Designing a nanobody against a Hymenobacter NIPSNAP domain-containing protein

Target: MLAYSTFQTLSAAEQQAYVKTWGIFMVTRPVGSFIVDLYFLEAGYYCEVWRQLPSTSVAFLRPFTEQAGLYPYLALINLPQDMLA

Starting nanobody, numbered sequentially along the chain: QVQLVESGGGLVQAGGSLRLSCAASGRDLSDSLTGWFRQAPGKEREFVAAIDRNGGPTYYADSVKGRFTISRDNAKNTVYLQMNSLKPEDTAVYYCAAEKYDYYSYYYYDDGFYWGQGTQVTVSS

Modelled complex:
């Protein structure tokens, strides 16, 4: 598994291929004319794949490690009942 | 209300440079994914570059990587696109865009981005 710093050095095409092979799909969110898919990478980071409508072509990839990057997804994900209540 | 105003476009010869600016009001760009898209006649609007919130990473389309640099000046609430080694295929209207999401409206899935009016970049051969 590629470390986050190594993943960031890849071209967009290489990142897309890597996420297709090794990414664990989590959830999709719409953002205006974009569809955004969130993936988890087991080395400990996330990557969004932004595709523009109507073509669905990949516009860019947005890797991140910060939990703040997950905030847009909180309403879309069933959280485990671990006692945030 | 949120406004994004682009400036810095113009006519330049191939190999030249331009610097685009996107000044924002009504929203702090340090809290948003902010970036540049471009649209050439007869083509879809395409991604160019983006800078993530609060000192986060930058992102580039493969076609501009190494030639374009995105940056932010938080004191001026402005995002810049430095475009070097310009080519005729870079000719387009360049649009600034900022993601609408904020922490208090995470249930709000409106349209996703604020957009500027665009600035024309023309690269002659």
């Amino acid at each position: 598994m590629l470390a986050y710093s190594t993943f960031q050095t890849l071209s967009a095409a290489e990142q897309q291929a890597y996420v297709k092979t090794w990414g664990i799909f989590m959830v999709t969110r719409p953002v205006g004319s974009f569809i955004v898919d969130l993936y988890f990478l087991e080395a400990g980071y996330y990557c969004e794949v932004w595709r523009q409508l109507p073509s669905t072509s990949v516009a860019f990839l947005r890797p991140f490690t910060e939990q703040a990057g997950l905030y847009p997804y909180l309403a879309l994900i069933n959280l485990p009942q671990d006692m945030l209540a | 209300q949120v406004q994004l105003v682009e400036s810095g476009g113009g006519l330049v010869q191939a190999g030249g440079s331009l610097r685009l600016s996107c000044a924002a009001s009504g929203r702090d760009l340090s809290d948003s994914l902010t970036g540049w898209f471009r649209q050439a006649p007869g083509k879809e609007r395409e991604f160019v570059a983006a800078i993530d919130r609060n000192g986060g990473p930058t992102y580039y389309a493969d076609s501009v990587k190494g030639r374009f640099t995105i940056s932010r000046d938080n004191a001026k609430n402005t995002v810049y696109l430095q475009m070097n080694s310009l080519k005729p295929e870079d000719t387009a209207v360049y649009y600034c865009a900022a993601e609408k999401y904020d922490y208090y409206s995470y249930y709000y899935y409106d349209d996703g981005f604020y957009w500027g009016q665009g600035t024309q970049v023309t690269v002659s051969s």

All structures and outcomes here are computational predictions, not measurements.

Trial 1. Q: How is predicted binding affected by Y101E in the binder's CDR3? A: Negatively. Tyr101 rests against target Tyr71 and Pro72 and hydrogen-bonds to the Tyr71 backbone. Glutamate makes no lasting contact, suggesting that this helical patch suits a ring better than a charge. The starting design remains the template.

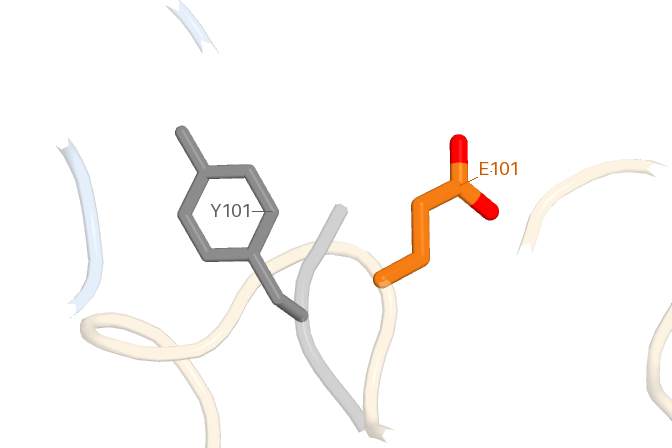
Y101E, with the old side chain gray and the new orange; target residues, blue in close-ups, are too distant to appear here. Each close-up shows one of several predicted models, with close polar atoms joined by dashes; only those that persist from model to model count as bonds in the text.

Trial 2. Q: Is G112I, in CDR3, predicted to bind better than, worse than or the same as the template? A: Much worse. Gly112 only grazes target Val31 and Gly32, and with isoleucine the complex cannot be placed reliably. A branched side chain may crowd this spot.

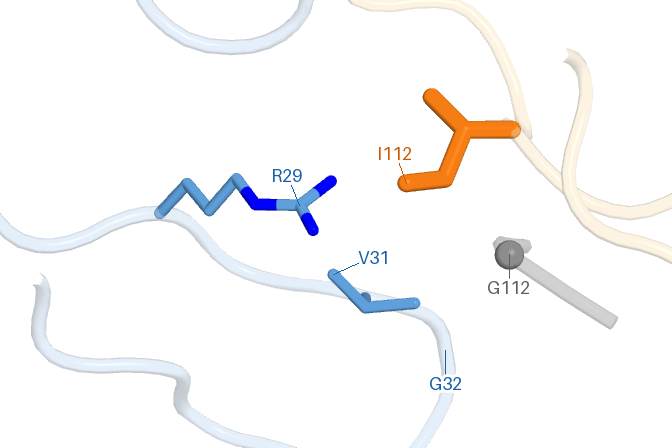
G112I near target Arg29, Val31 and Gly32.

Trial 3. Q: Claim: Y106I, in CDR3, improves predicted binding. Agree or disagree? A: Disagree; it is about equal. Tyr106 brushes target Ala75, whereas isoleucine leans on Leu76. One modest hydrophobic contact seems as good as another, and the template stands.

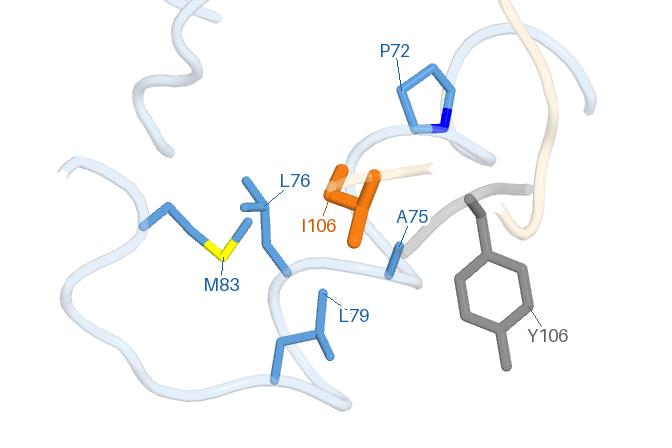
Y106I near target Ala75 and Leu76.

Trial 4. Q: Is predicted binding diminished by Y109W in CDR3? A: Yes, diminished. Neither ring holds a steady target contact. Elsewhere, binder Glu44 loses its hydrogen bond to target Ser55, while binder Phe47 and Arg53 gain contacts with target Phe34 and Glu66, respectively. These mixed changes leave the decline unexplained.

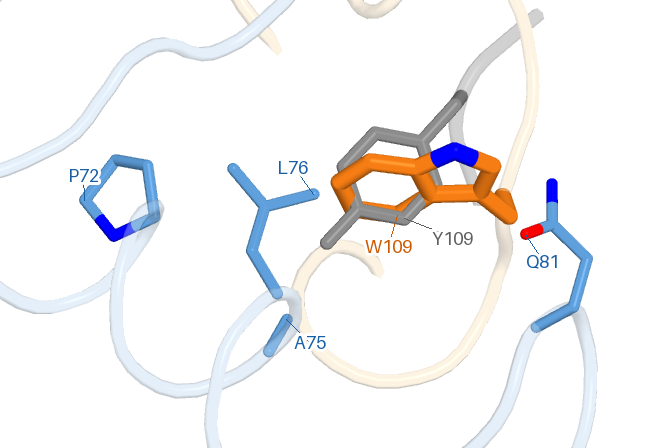
Y109W near target Pro72, Ala75 and Leu76.

Trial 5. Q: Does G112Y show enhanced predicted affinity over the template? A: No, diminished. Tyrosine reaches target Val31, but the binder shifts, separating its Glu44 from target Ser55 and its Phe113 from target Phe34. As with isoleucine, bulk here seems to disturb the fit.

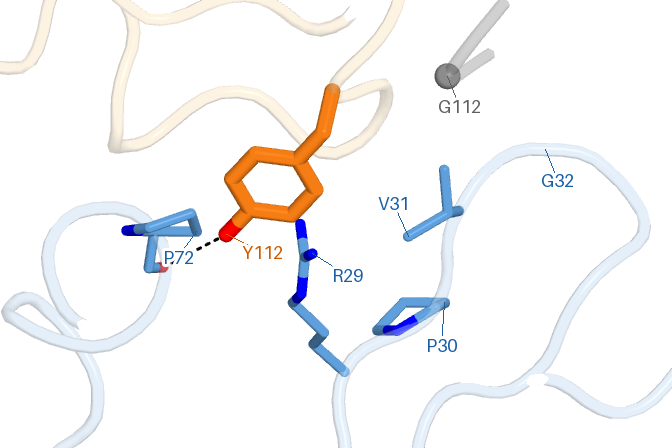
G112Y near target Pro30, Val31 and Gly32.

Trial 6. Q: What is the expected affinity change for Y104D in CDR3? A: An increase. Neither side chain steadily contacts the target, but binder Arg53 gains a salt bridge to target Glu66, and binder Tyr103 settles against target Ala68. The benefit is probably indirect, perhaps through loop shape. Y104D joins the template.

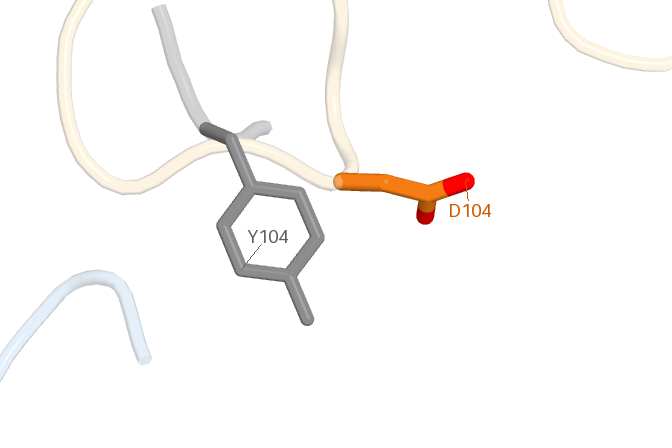
Y104D, with no target residue close enough to draw.

Trial 7. Q: How is predicted binding affected by D52E in CDR2? A: Positively. Glutamate keeps aspartate's salt bridge to target Arg62 and, being longer, also lies against that arginine. Binder Asp111 gains contact with target Val31, while binder Leu33 and Lys65 let go of target Trp50 and Leu10, respectively, so length may not be the whole explanation. D52E is carried forward.

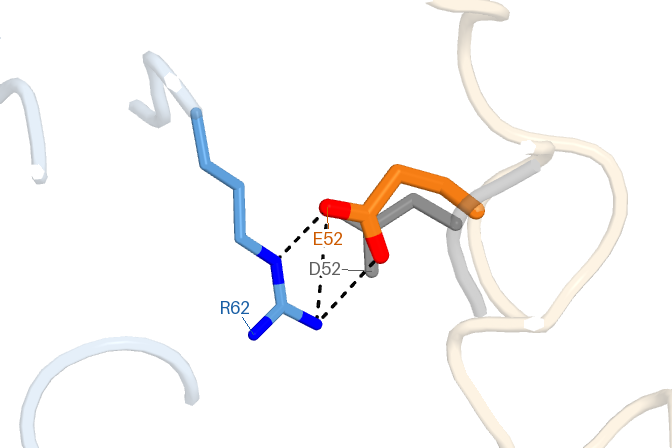
D52E beside target Arg62.

Trial 8. Q: Is Y106F predicted to be better, worse or the same for binding? A: About the same. In the current template, Tyr106 lies against target Tyr71 and Leu74. Phenylalanine does likewise, so the hydroxyl appears dispensable. The substitution is not kept.

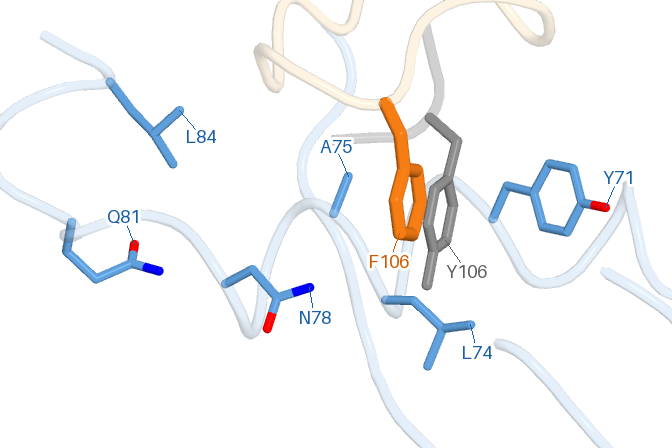
Y106F near target Tyr71 and Leu74.

Trial 9. Q: Claim: D31S, in CDR1, is a better predicted binder than the template. Agree or disagree? A: Disagree; it is about equal. Neither residue engages the target steadily. Binder Glu99 gains a salt bridge to target Arg29, while binder Arg53 approaches the like-charged target Arg62, changes that may offset each other. Asp31 stays.

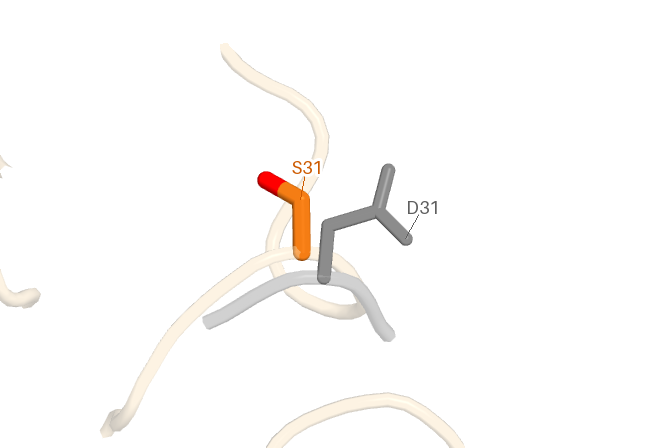
D31S, with no target residue within drawing range.

Trial 10. Q: Is modelled binding diminished by Y101L? A: Yes, greatly. Leucine loses tyrosine's hold on target Tyr71 and Pro72. Binder Tyr103 also leaves target Ala68 and Pro72, and the bridge from binder Arg53 to target Glu66 breaks. Hydrophobicity alone apparently cannot replace the ring.

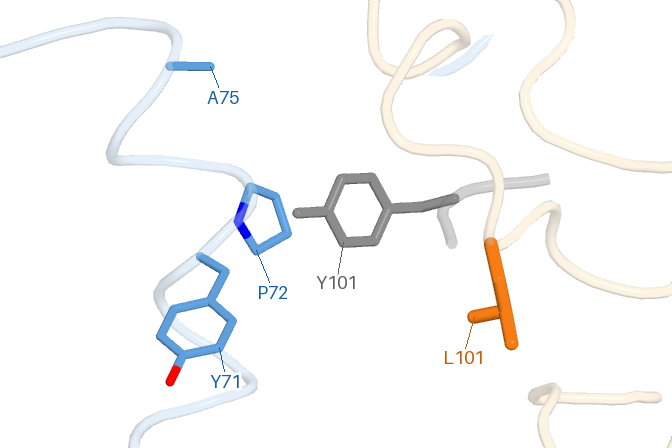
Y101L near target Tyr71 and Pro72.

Trial 11. Q: Does Y101N show enhanced predicted affinity? A: No, sharply diminished. Asparagine also fails to hold target Tyr71 and Pro72, and binder Arg53, Tyr103 and Tyr106 lose contacts too. Charged, aliphatic and neutral polar replacements all fall short, suggesting that the tyrosine braces this part of the interface.

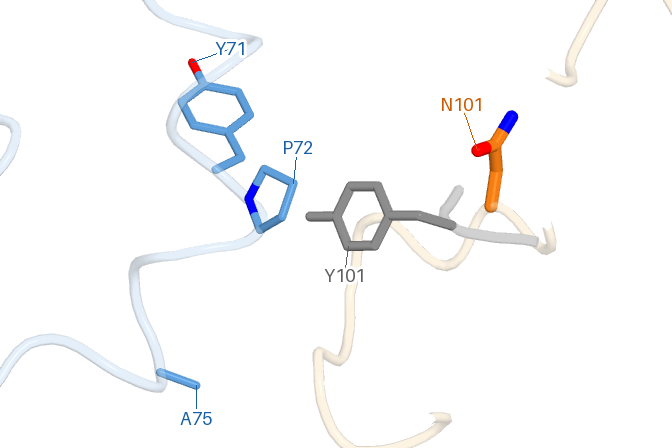
Y101N near target Tyr71 and Pro72.

Trial 12. Q: What is the expected affinity change for Y59M in CDR2? A: An increase. Tyr59 touches target Arg62 and Pro63, whereas methionine keeps only Arg62. Its flexible chain may fit the arginine's hydrocarbon stem more comfortably, though the contacts alone do not explain the gain. Y59M enters the template.

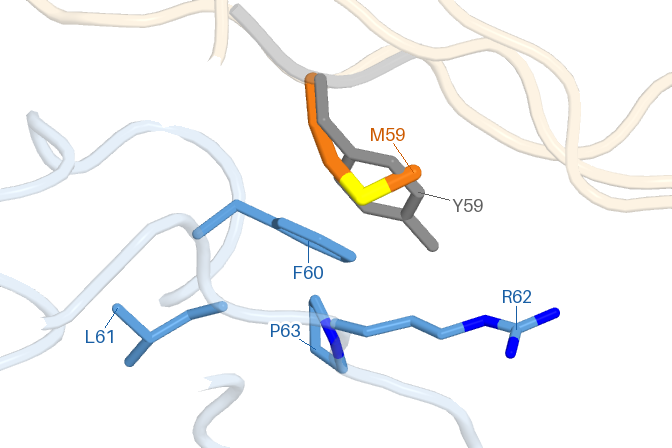
Y59M near target Arg62 and Pro63.

Trial 13. Q: How is predicted binding affected by F113Y in CDR3? A: Negatively. Phe113 nestles against target Phe34 and Trp50. Tyrosine retains both and adds Val31, but its hydroxyl may be costly to bury in this nonpolar patch without a hydrogen-bond partner.

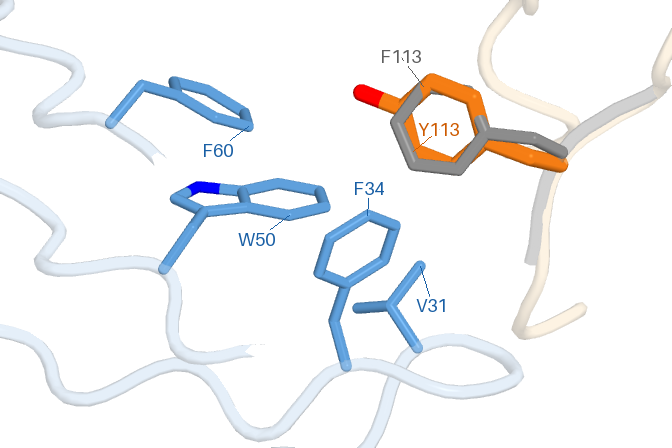
F113Y among target Val31, Phe34 and Trp50.

Trial 14. Q: Is the reversal E52D predicted to bind better, worse or the same? A: About the same. Aspartate keeps the salt bridge to target Arg62 but gives up the additional packing, while binder Pro57 meets target Pro63. With Met59 present, either acid serves, so glutamate's earlier advantage may depend on its surroundings. Glu52 stays.

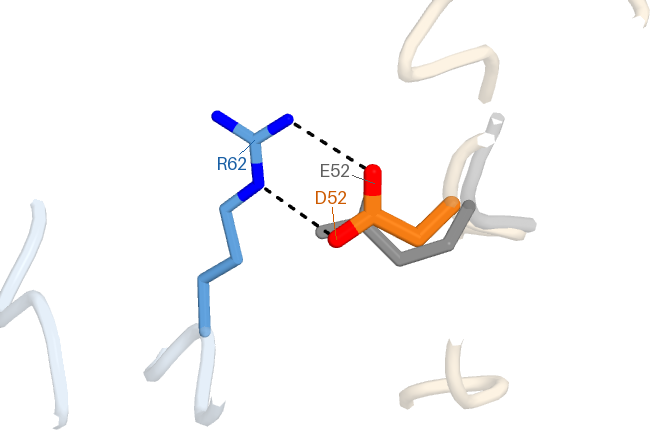
E52D beside target Arg62.

Trial 15. Q: Claim: G112D improves predicted binding. Agree or disagree? A: Disagree; it is about equal. Aspartate touches target Gly32, and neighboring binder Asp111 gains a salt bridge to target Arg29 and a backbone hydrogen bond to Gly32. Binder Tyr109 loses target Pro72. A small polar residue seems tolerable where isoleucine and tyrosine are not, but the template keeps glycine.

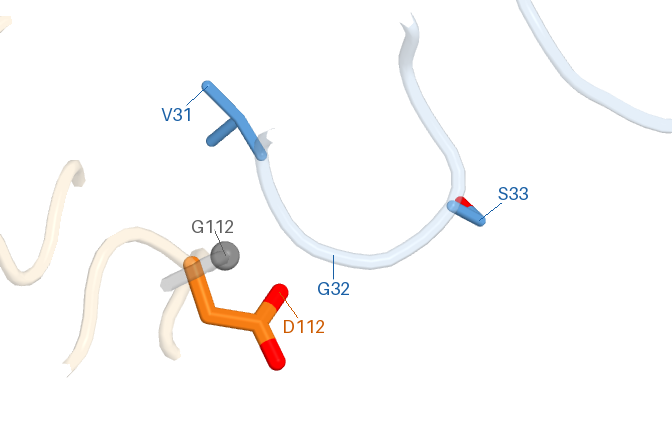
G112D near target Val31, Gly32 and Ser33.

Trial 16. Q: Is predicted binding diminished by L33E in CDR1? A: Yes, severely. Leu33 sits against target Phe60 and Arg62, and glutamate leaves no dependable model of the complex. Despite the nearby arginine, this spot probably needs a nonpolar side chain to cover the phenylalanine.

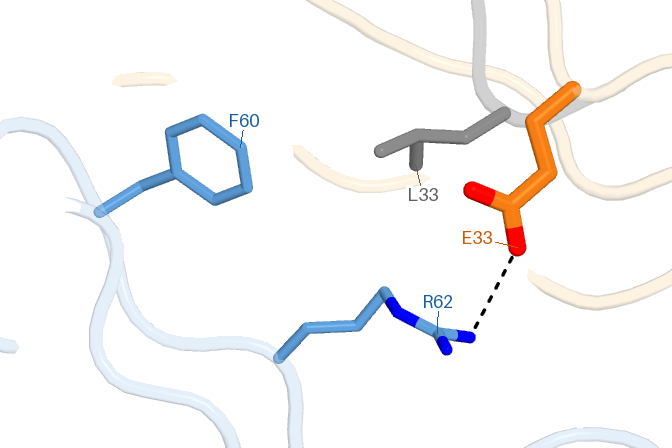
L33E near target Phe60 and Arg62.

Trial 17. Q: Does Y108I, in CDR3, show enhanced predicted affinity? A: No, comparable. Neither side chain makes a persistent target contact, which probably explains the indifference. The template is unchanged.

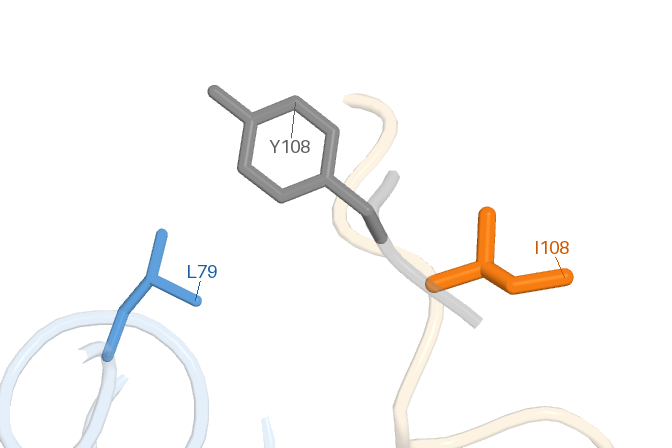
Y108I near target Leu79.

Trial 18. Q: What is the expected affinity change for Y106R? A: None to speak of. Arginine preserves the contact with target Tyr71 and adds a hydrogen bond to it, while binder Tyr109 slips off target Pro72. Position 106 again appears permissive, and tyrosine stays.

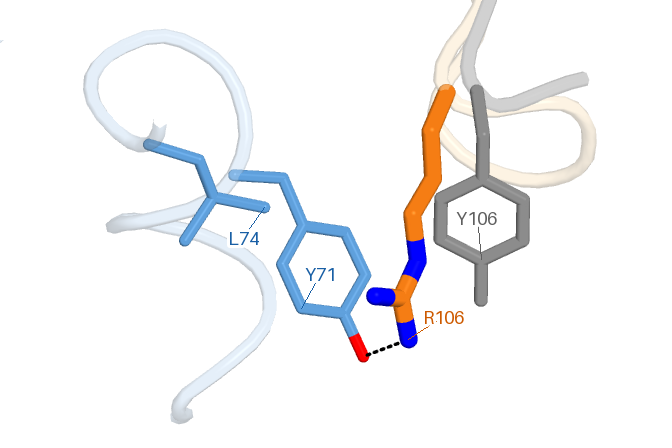
Y106R near target Tyr71 and Leu74.

The best design carries Y104D, D52E and Y59M. It is predicted to bind far better than the starting nanobody, with a confidently modelled interface.

Final sequence: QVQLVESGGGLVQAGGSLRLSCAASGRDLSDSLTGWFRQAPGKEREFVAAIERNGGPTMYADSVKGRFTISRDNAKNTVYLQMNSLKPEDTAVYYCAAEKYDYDSYYYYDDGFYWGQGTQVTVSS

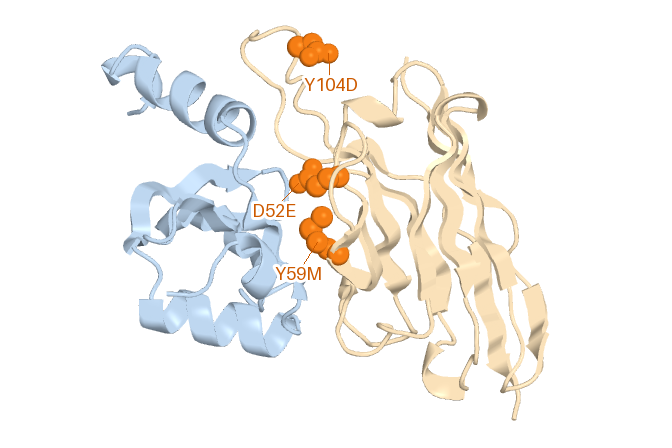
The final complex, with the target pale blue, the binder pale orange and the substituted side chains as orange spheres.

The predictions favor nonpolar cover for the target's strands: binder Leu33 against target Phe60, and binder Phe113 against target Phe34 and Trp50. Framework Phe37 and Phe47 also cover this face, though neither is varied. On the neighboring helix, target Tyr71 and Pro72 favor tyrosine at binder position 101, with binder Tyr103 alongside.

Target Arg62 is the polar hub, met by an acid at binder position 52, by binder Glu99 and by methionine at binder position 59. Aspartate is favored over tyrosine at binder position 104, apparently indirectly, and accompanies the salt bridge from binder Arg53 to target Glu66.

Binder positions 31, 106 and 108 tolerate the substitutions tried. The predictions argue against replacing Tyr101, putting an acid at 33, adding a hydroxyl at 113, enlarging 109 to tryptophan, or placing a bulky hydrophobic side chain at 112.